EntH is a proofreading thioesterase from Citrobacter koseri. The site considered here combines helices, a stretch of beta strand and neighboring loops, and the binder was a nanobody, numbered sequentially along its chain. All structures were modeled, so every effect on binding is a prediction rather than a measurement.

Target sequence: MIWKRHLTLDELNATSLNTMVAHLAIVYTRLGDDVLEAEMPVDARTHQPFGLLHGGASAALAETLGSMAGYLMTRDGQCVVGTELNATHHRAVSQGKVRGVCQPLHLGRQSQSWEIVIFDEQGRRCCTCRLGTAVMG

Starting nanobody: EVQLVESGGGLVQPGGSLTLSCAASGFTSDNSAMAWYRQAPGKKRELVAYINKDGATRYMDSVKGRFTISRDNAKNSVYLQMNSLRAEDTAVYYCAKFVFPSGVGLFGMRDYWGQGTLVTVSS

Co-folded model of the target and the binder:
Amino acid sequence: MIWKRHLTLDELNATSLNTMVAHLAIVYTRLGDDVLEAEMPVDARTHQPFGLLHGGASAALAETLGSMAGYLMTRDGQCVVGTELNATHHRAVSQGKVRGVCQPLHLGRQSQSWEIVIFDEQGRRCCTCRLGTAVMG
Amino acid sequence: EVQLVESGGGLVQPGGSLTLSCAASGFTSDNSAMAWYRQAPGKKRELVAYINKDGATRYMDSVKGRFTISRDNAKNSVYLQMNSLRAEDTAVYYCAKFVFPSGVGLFGMRDYWGQGTLVTVSS
């Protein structure tokens, strides 16, 4: 496992209480050896005005995953700040849920780069994201 | 110096009640969540109850309806009311405080832990 902090899924999801993460119903579902995954519904909470998954909701899922993964790669006394987020939207989703998969691209002492790929229920790539973070502390 | 001090542990019969207290001192910010964890012999430490800065709570399934977490921000304290205690609740209970950064865009938390207080549920 690459993670420097050893939190459980219950601990990760507890941090979401009464935040935007909970309002979008984002739930962390897997913490693997080098991957963090979460799911997000595609419904009225995350729809854009015409009934498709809002591109901003996908970006919020990516930011959430990348920031948490970045934090899990820090030592005691450190935190992270997002420096930039890029999202390329490939496929519309109208219902069900999406799954975000966050993996590292670069893990430096002072900066990190994360890839978040978002899939529909059929496993199709719907959005490709990159989050840059700076390590503070 | 930051410090967390638990109290209220002890021996209790099944079906009984205990109140755990945790006093926090030396902290300069109240932007924090607080939690109770427990560790039974031979098991990993597990989250029991969590309370955020706004008073919203989350419980592990096995304690829902029996345990209540609360906080008193003026006293910088967190409490765990434990009712209908069972043998499987026997553990060392730890108070935890998670202090969140106040800077723009910062993500993370710094965790602080008490020394623990033993709760034994036995006939």

## Candidate 1: F107S, M109K and R110Y

These substitutions lay in the binder's CDR3 loop. Phe107 had rested against target Ser67, Met68, Tyr71 and Val80, sharing a backbone hydrogen bond with Val80. Met109 had touched and hydrogen-bonded to target Tyr71, while Arg110 grazed Gly77.

Together they were predicted to impair binding. No reliable pose emerged, and no single substitution could be blamed.

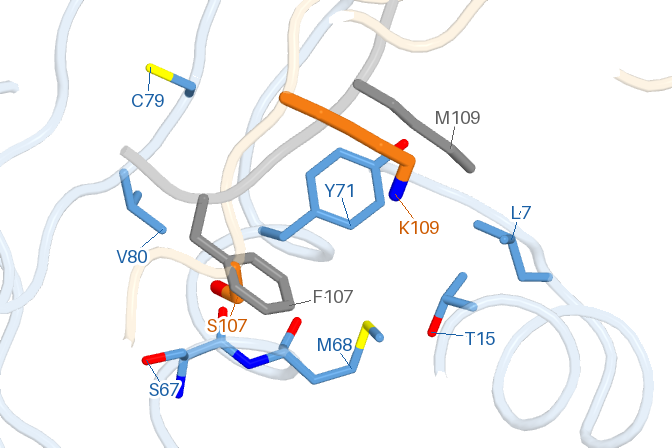
F107S and M109K near Met68, Tyr71 and Val80, with old side chains gray, new ones orange and target residues blue. Throughout, dashed lines are the polar contacts of just the one model drawn; the text follows the consensus of the predictions, so the two can differ.

## Candidate 2: F107I

Back on the starting design, isoleucine replaced the ring lying against target Met68 and Tyr71. Computed binding went down. The pose was uncertain, but hydrophobicity alone apparently could not replace phenylalanine.

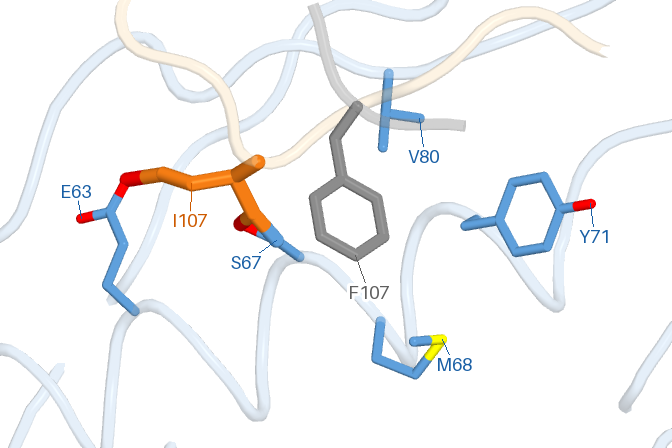
F107I beside target Ser67, Met68, Tyr71 and Val80.

## Candidate 3: G105F

CDR3's Gly105, which skimmed target Val80, Val81 and Gly82, became phenylalanine. This was expected to hurt. There was no dependable pose to inspect, though the loop may need glycine's smallness or flexibility.

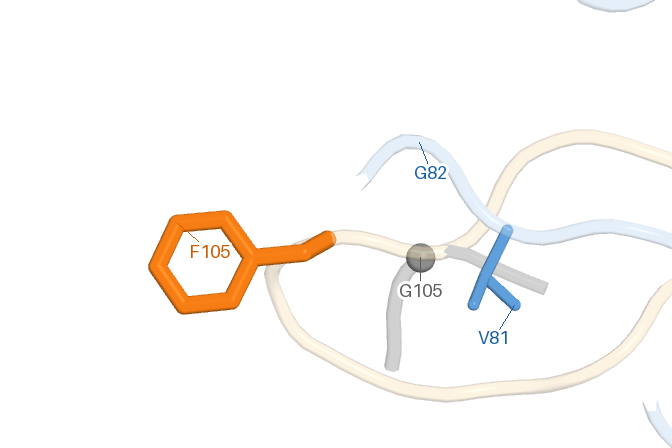
G105F beside target Val81 and Gly82.

## Candidate 4: R58E

In CDR2, Arg58 formed a salt bridge with target Asp10 and touched Asn13 and Ala14. Reversing its charge was predicted to destabilize the complex. The binder could not be placed confidently, but repulsion from Asp10 is a plausible cause.

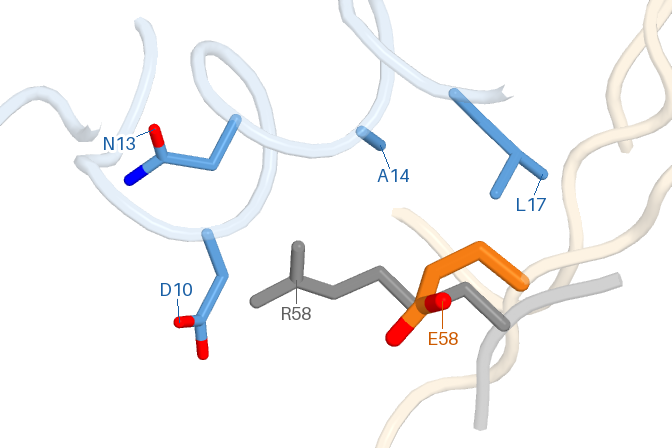
R58E near target Asp10, Asn13 and Ala14.

## Candidate 5: F107T

Small, polar threonine replaced binder Phe107 at the target patch around Met68 and Tyr71. The substitution was predicted to be harmful, leaving the starting design ahead. Its contacts were unresolved, though lost ring packing seems likely.

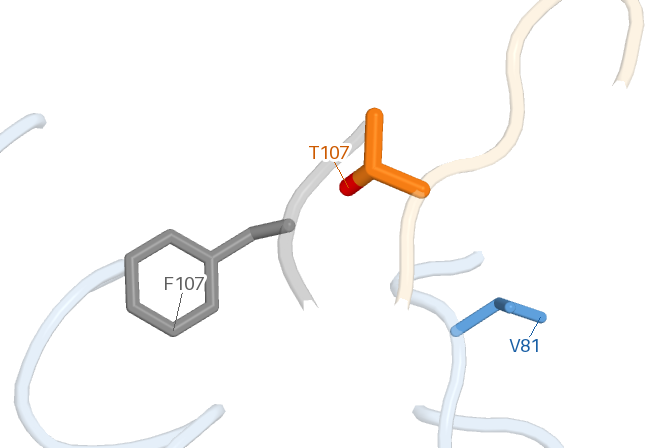
F107T near target Val81, with the old binder laid onto the new pose.

## Candidate 6: M109R

Binder Met109, which leaned on target Tyr71 and hydrogen-bonded to it through its own backbone, became arginine. Computed binding went up sharply, making this the best design so far.

Arg109 still lay against Tyr71, and binder Asp111 gained a backbone hydrogen bond to target Asp76. Arginine's flat guanidinium group may suit the aromatic ring, or the loop may have settled more favorably.

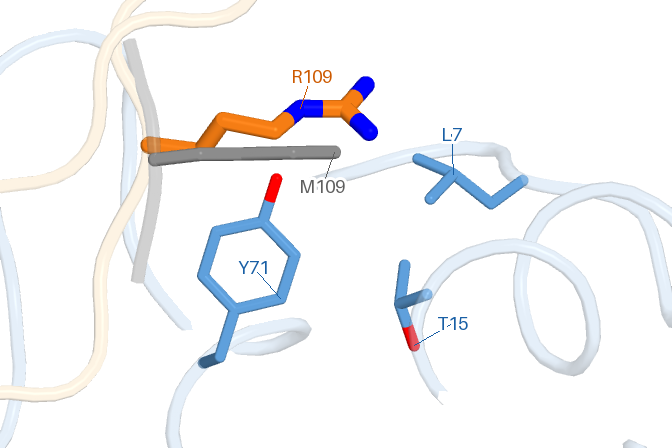
M109R near target Leu7, Thr15 and Tyr71.

## Candidate 7: R58Y, V104P and L106R

Binder Arg58 had paired with target Asp10 and touched Asn13, Ala14 and Leu17. In CDR3, Val104 had brushed target Val81, and Leu106 had met Cys79. The combination was predicted to improve binding and was carried forward.

Tyr58 hydrogen-bonded to Asp10 and lay along its helix, Pro104 stayed peripheral, and Arg106 reached target Cys79, Val81 and Met136. Broader packing or a stiffer loop could have contributed, but the effects could not be separated.

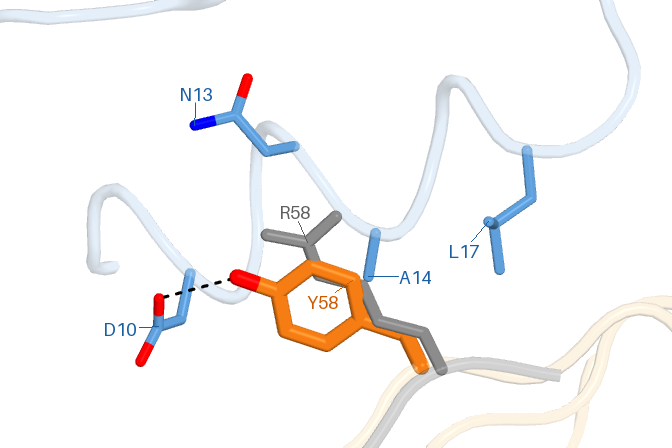
R58Y near target Asp10, Asn13, Ala14 and Leu17.

## Candidate 8: R109Y

Tyrosine replaced binder Arg109, which now packed against target Tyr71 and hydrogen-bonded to both it and Arg5. Computed binding hardly moved, so arginine stayed.

Tyr109 also packed against Tyr71, with a backbone hydrogen bond to it. A large, flat group may therefore matter more here than positive charge.

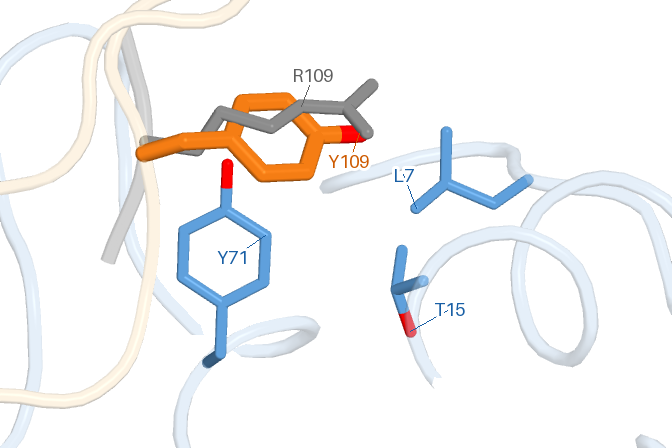
R109Y near target Leu7, Thr15 and Tyr71.

## Candidate 9: R106V, R109M and R110K

Among these CDR3 arginines, Arg106 had covered target Cys79, Val81 and Met136, Arg109 had engaged Tyr71 and Arg5, and Arg110 had formed a salt bridge with Asp76. Replacing them was predicted to destabilize the complex greatly.

Lys110 kept the salt bridge, but Val106 lost Met136, Met109 lost Arg5, and binder Asp111 lost its bond to Asp76. The return to methionine is a natural suspect given candidate 6, although it was not isolated here.

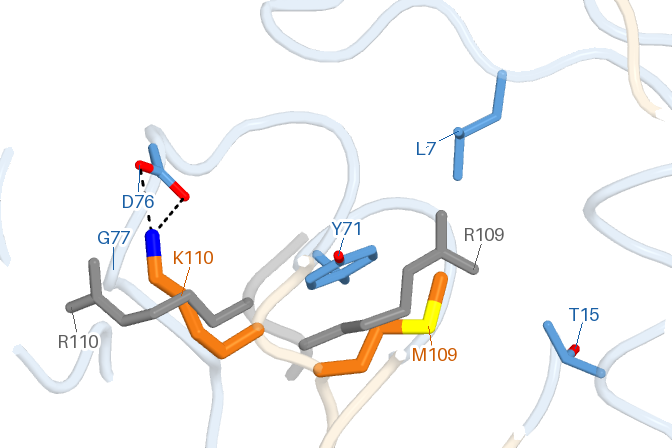
R109M and R110K near target Tyr71, Asp76 and Gly77.

## Candidate 10: F107Q

Binder Phe107, then touching target Ser67, Met68 and Tyr71, became glutamine. This was expected to hurt slightly.

Gln107 retained Ser67 and the backbone bond to target Val80 but lost Met68 and Tyr71. A new hydrogen bond from binder Asp54 to target Asn18 may have softened the loss.

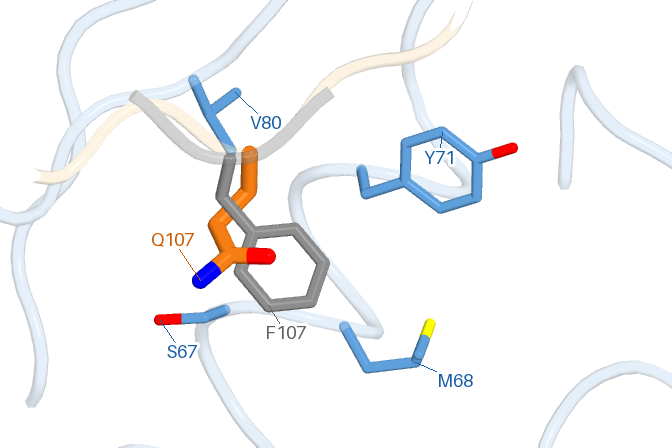
F107Q beside target Ser67, Met68, Tyr71 and Val80.

## Candidate 11: Y58F

This substitution removed the hydroxyl from binder Tyr58, a hydrogen-bond partner of target Asp10. It was predicted to be harmless, with no clear gain, and tyrosine remained.

Phe58 still rested on target Asp10 and Ala14, suggesting that the hydrogen bond added little to the ring's packing.

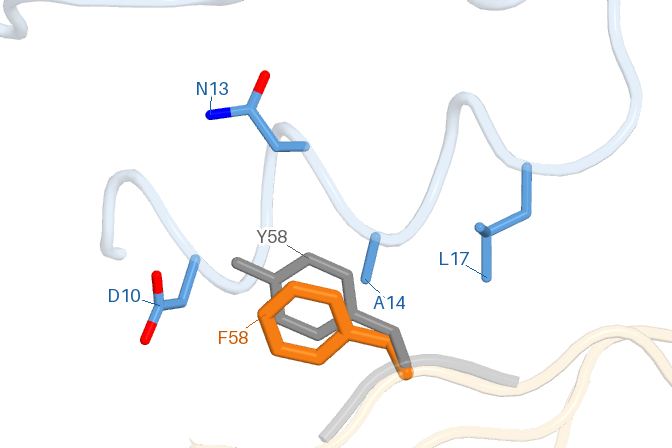
Y58F near target Asp10, Asn13 and Ala14.

## Candidate 12: Y50M

CDR2's Tyr50, which spanned target Ala14 and Leu17, became methionine. Computed binding went down. Met50 reached only Ala14, so a flexible chain probably covered this surface less well than a broad ring.

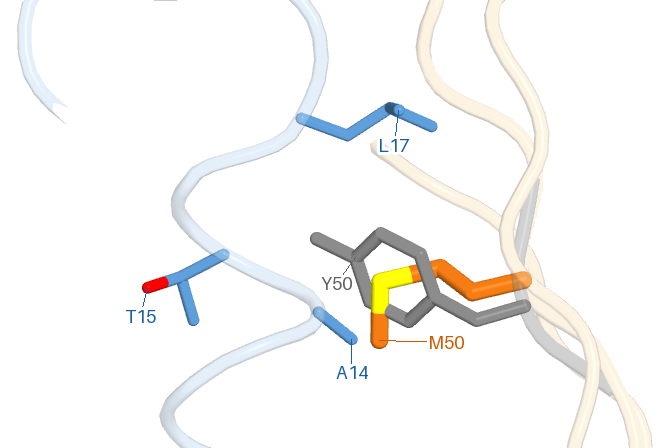
Y50M near target Ala14, Thr15 and Leu17.

## Candidate 13: P101I

Pro101 in CDR3 had only glancing contact with target Cys79. Isoleucine there was predicted to stabilize the complex and joined the best design so far.

Ile101 lay across target Gly77, Gln78 and Cys79, likely burying surface that proline had left open. Binder Asp54 also gained a hydrogen bond to target Asn18, while Arg109 lost its bond to target Arg5.

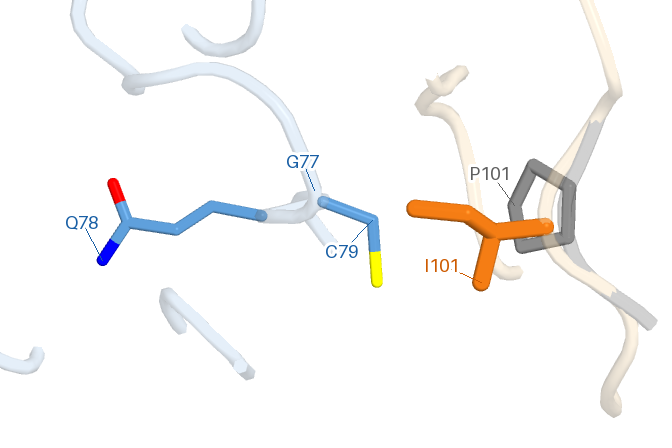
P101I beside target Gly77, Gln78 and Cys79.

## Candidate 14: F107T

Threonine was tried in the updated binder, where Phe107 contacted target Ser67, Met68, Tyr71 and Val80. It was again predicted to impair binding.

Thr107 kept the backbone bond to Val80 but packed only against Tyr71, suggesting that it was too short to cover the patch.

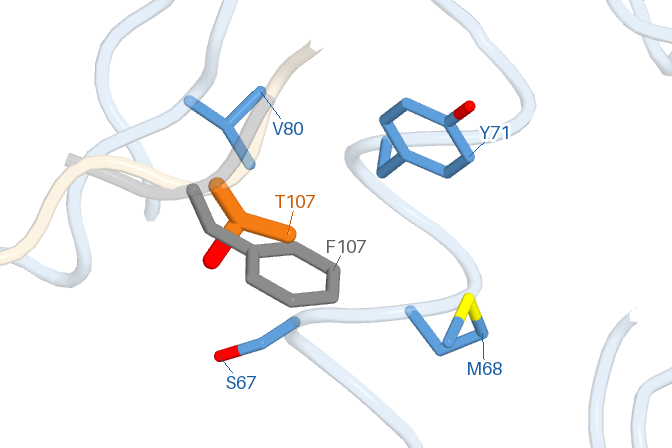
F107T beside target Ser67, Met68, Tyr71 and Val80.

## Candidate 15: R106V

Binder Arg106, stretched over target Cys79, Val81 and Met136, became valine. Computed binding was essentially unchanged, and arginine was retained.

Val106 kept Cys79 and Val81, so neither the charge nor the reach to Met136 seemed necessary. This points toward the other substitutions in candidate 9, although the background differed.

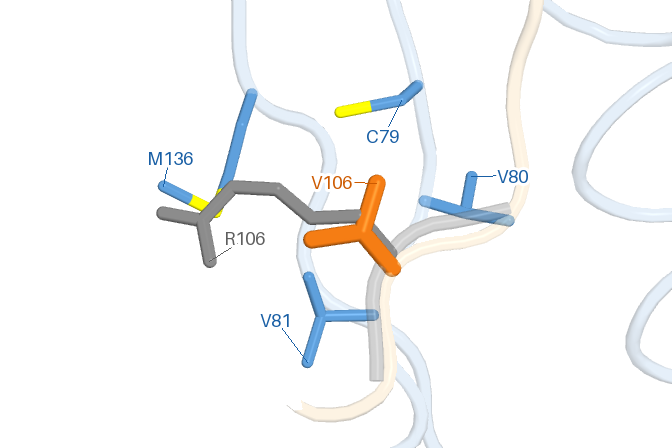
R106V near target Cys79, Val81 and Met136.

## The resulting design

Candidate 13 was the best overall, carrying R58Y, P101I, V104P, L106R and M109R. Its computed binding was far better than the starting design's.

Final nanobody: EVQLVESGGGLVQPGGSLTLSCAASGFTSDNSAMAWYRQAPGKKRELVAYINKDGATYYMDSVKGRFTISRDNAKNSVYLQMNSLRAEDTAVYYCAKFVFISGPGRFGRRDYWGQGTLVTVSS

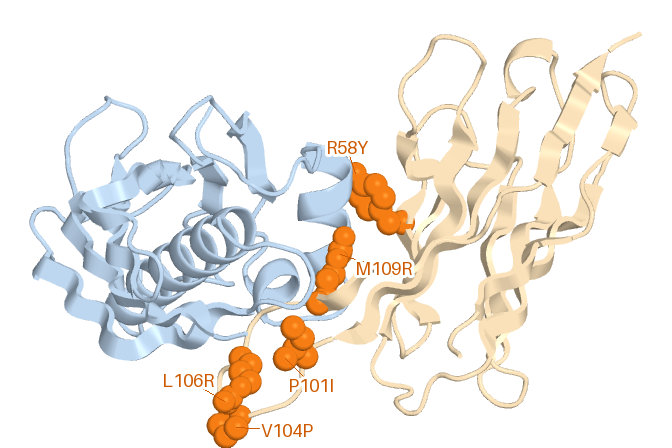
The final complex, with the target pale blue, the binder pale orange and side chains that differ from the start as orange spheres.

## What EntH wants from a binder

The predictions favor broad side-chain packing. In CDR3, that means phenylalanine at 107 against target Met68 and Tyr71, arginine or tyrosine at 109 beside Tyr71, and isoleucine at 101 over Gly77 to Cys79. Binder position 106 accepts arginine or valine.

In CDR2, they favor tyrosine at 50 and accept tyrosine or phenylalanine at 58, along the target helix bearing Ala14. Framework Tyr37 and Leu47 contacted target Glu11 in both the starting and final designs but were never varied.

The predictions argue against giving up the binder's ring at 107, and against methionine at 50 or 109, glutamate at 58 and phenylalanine in place of Gly105.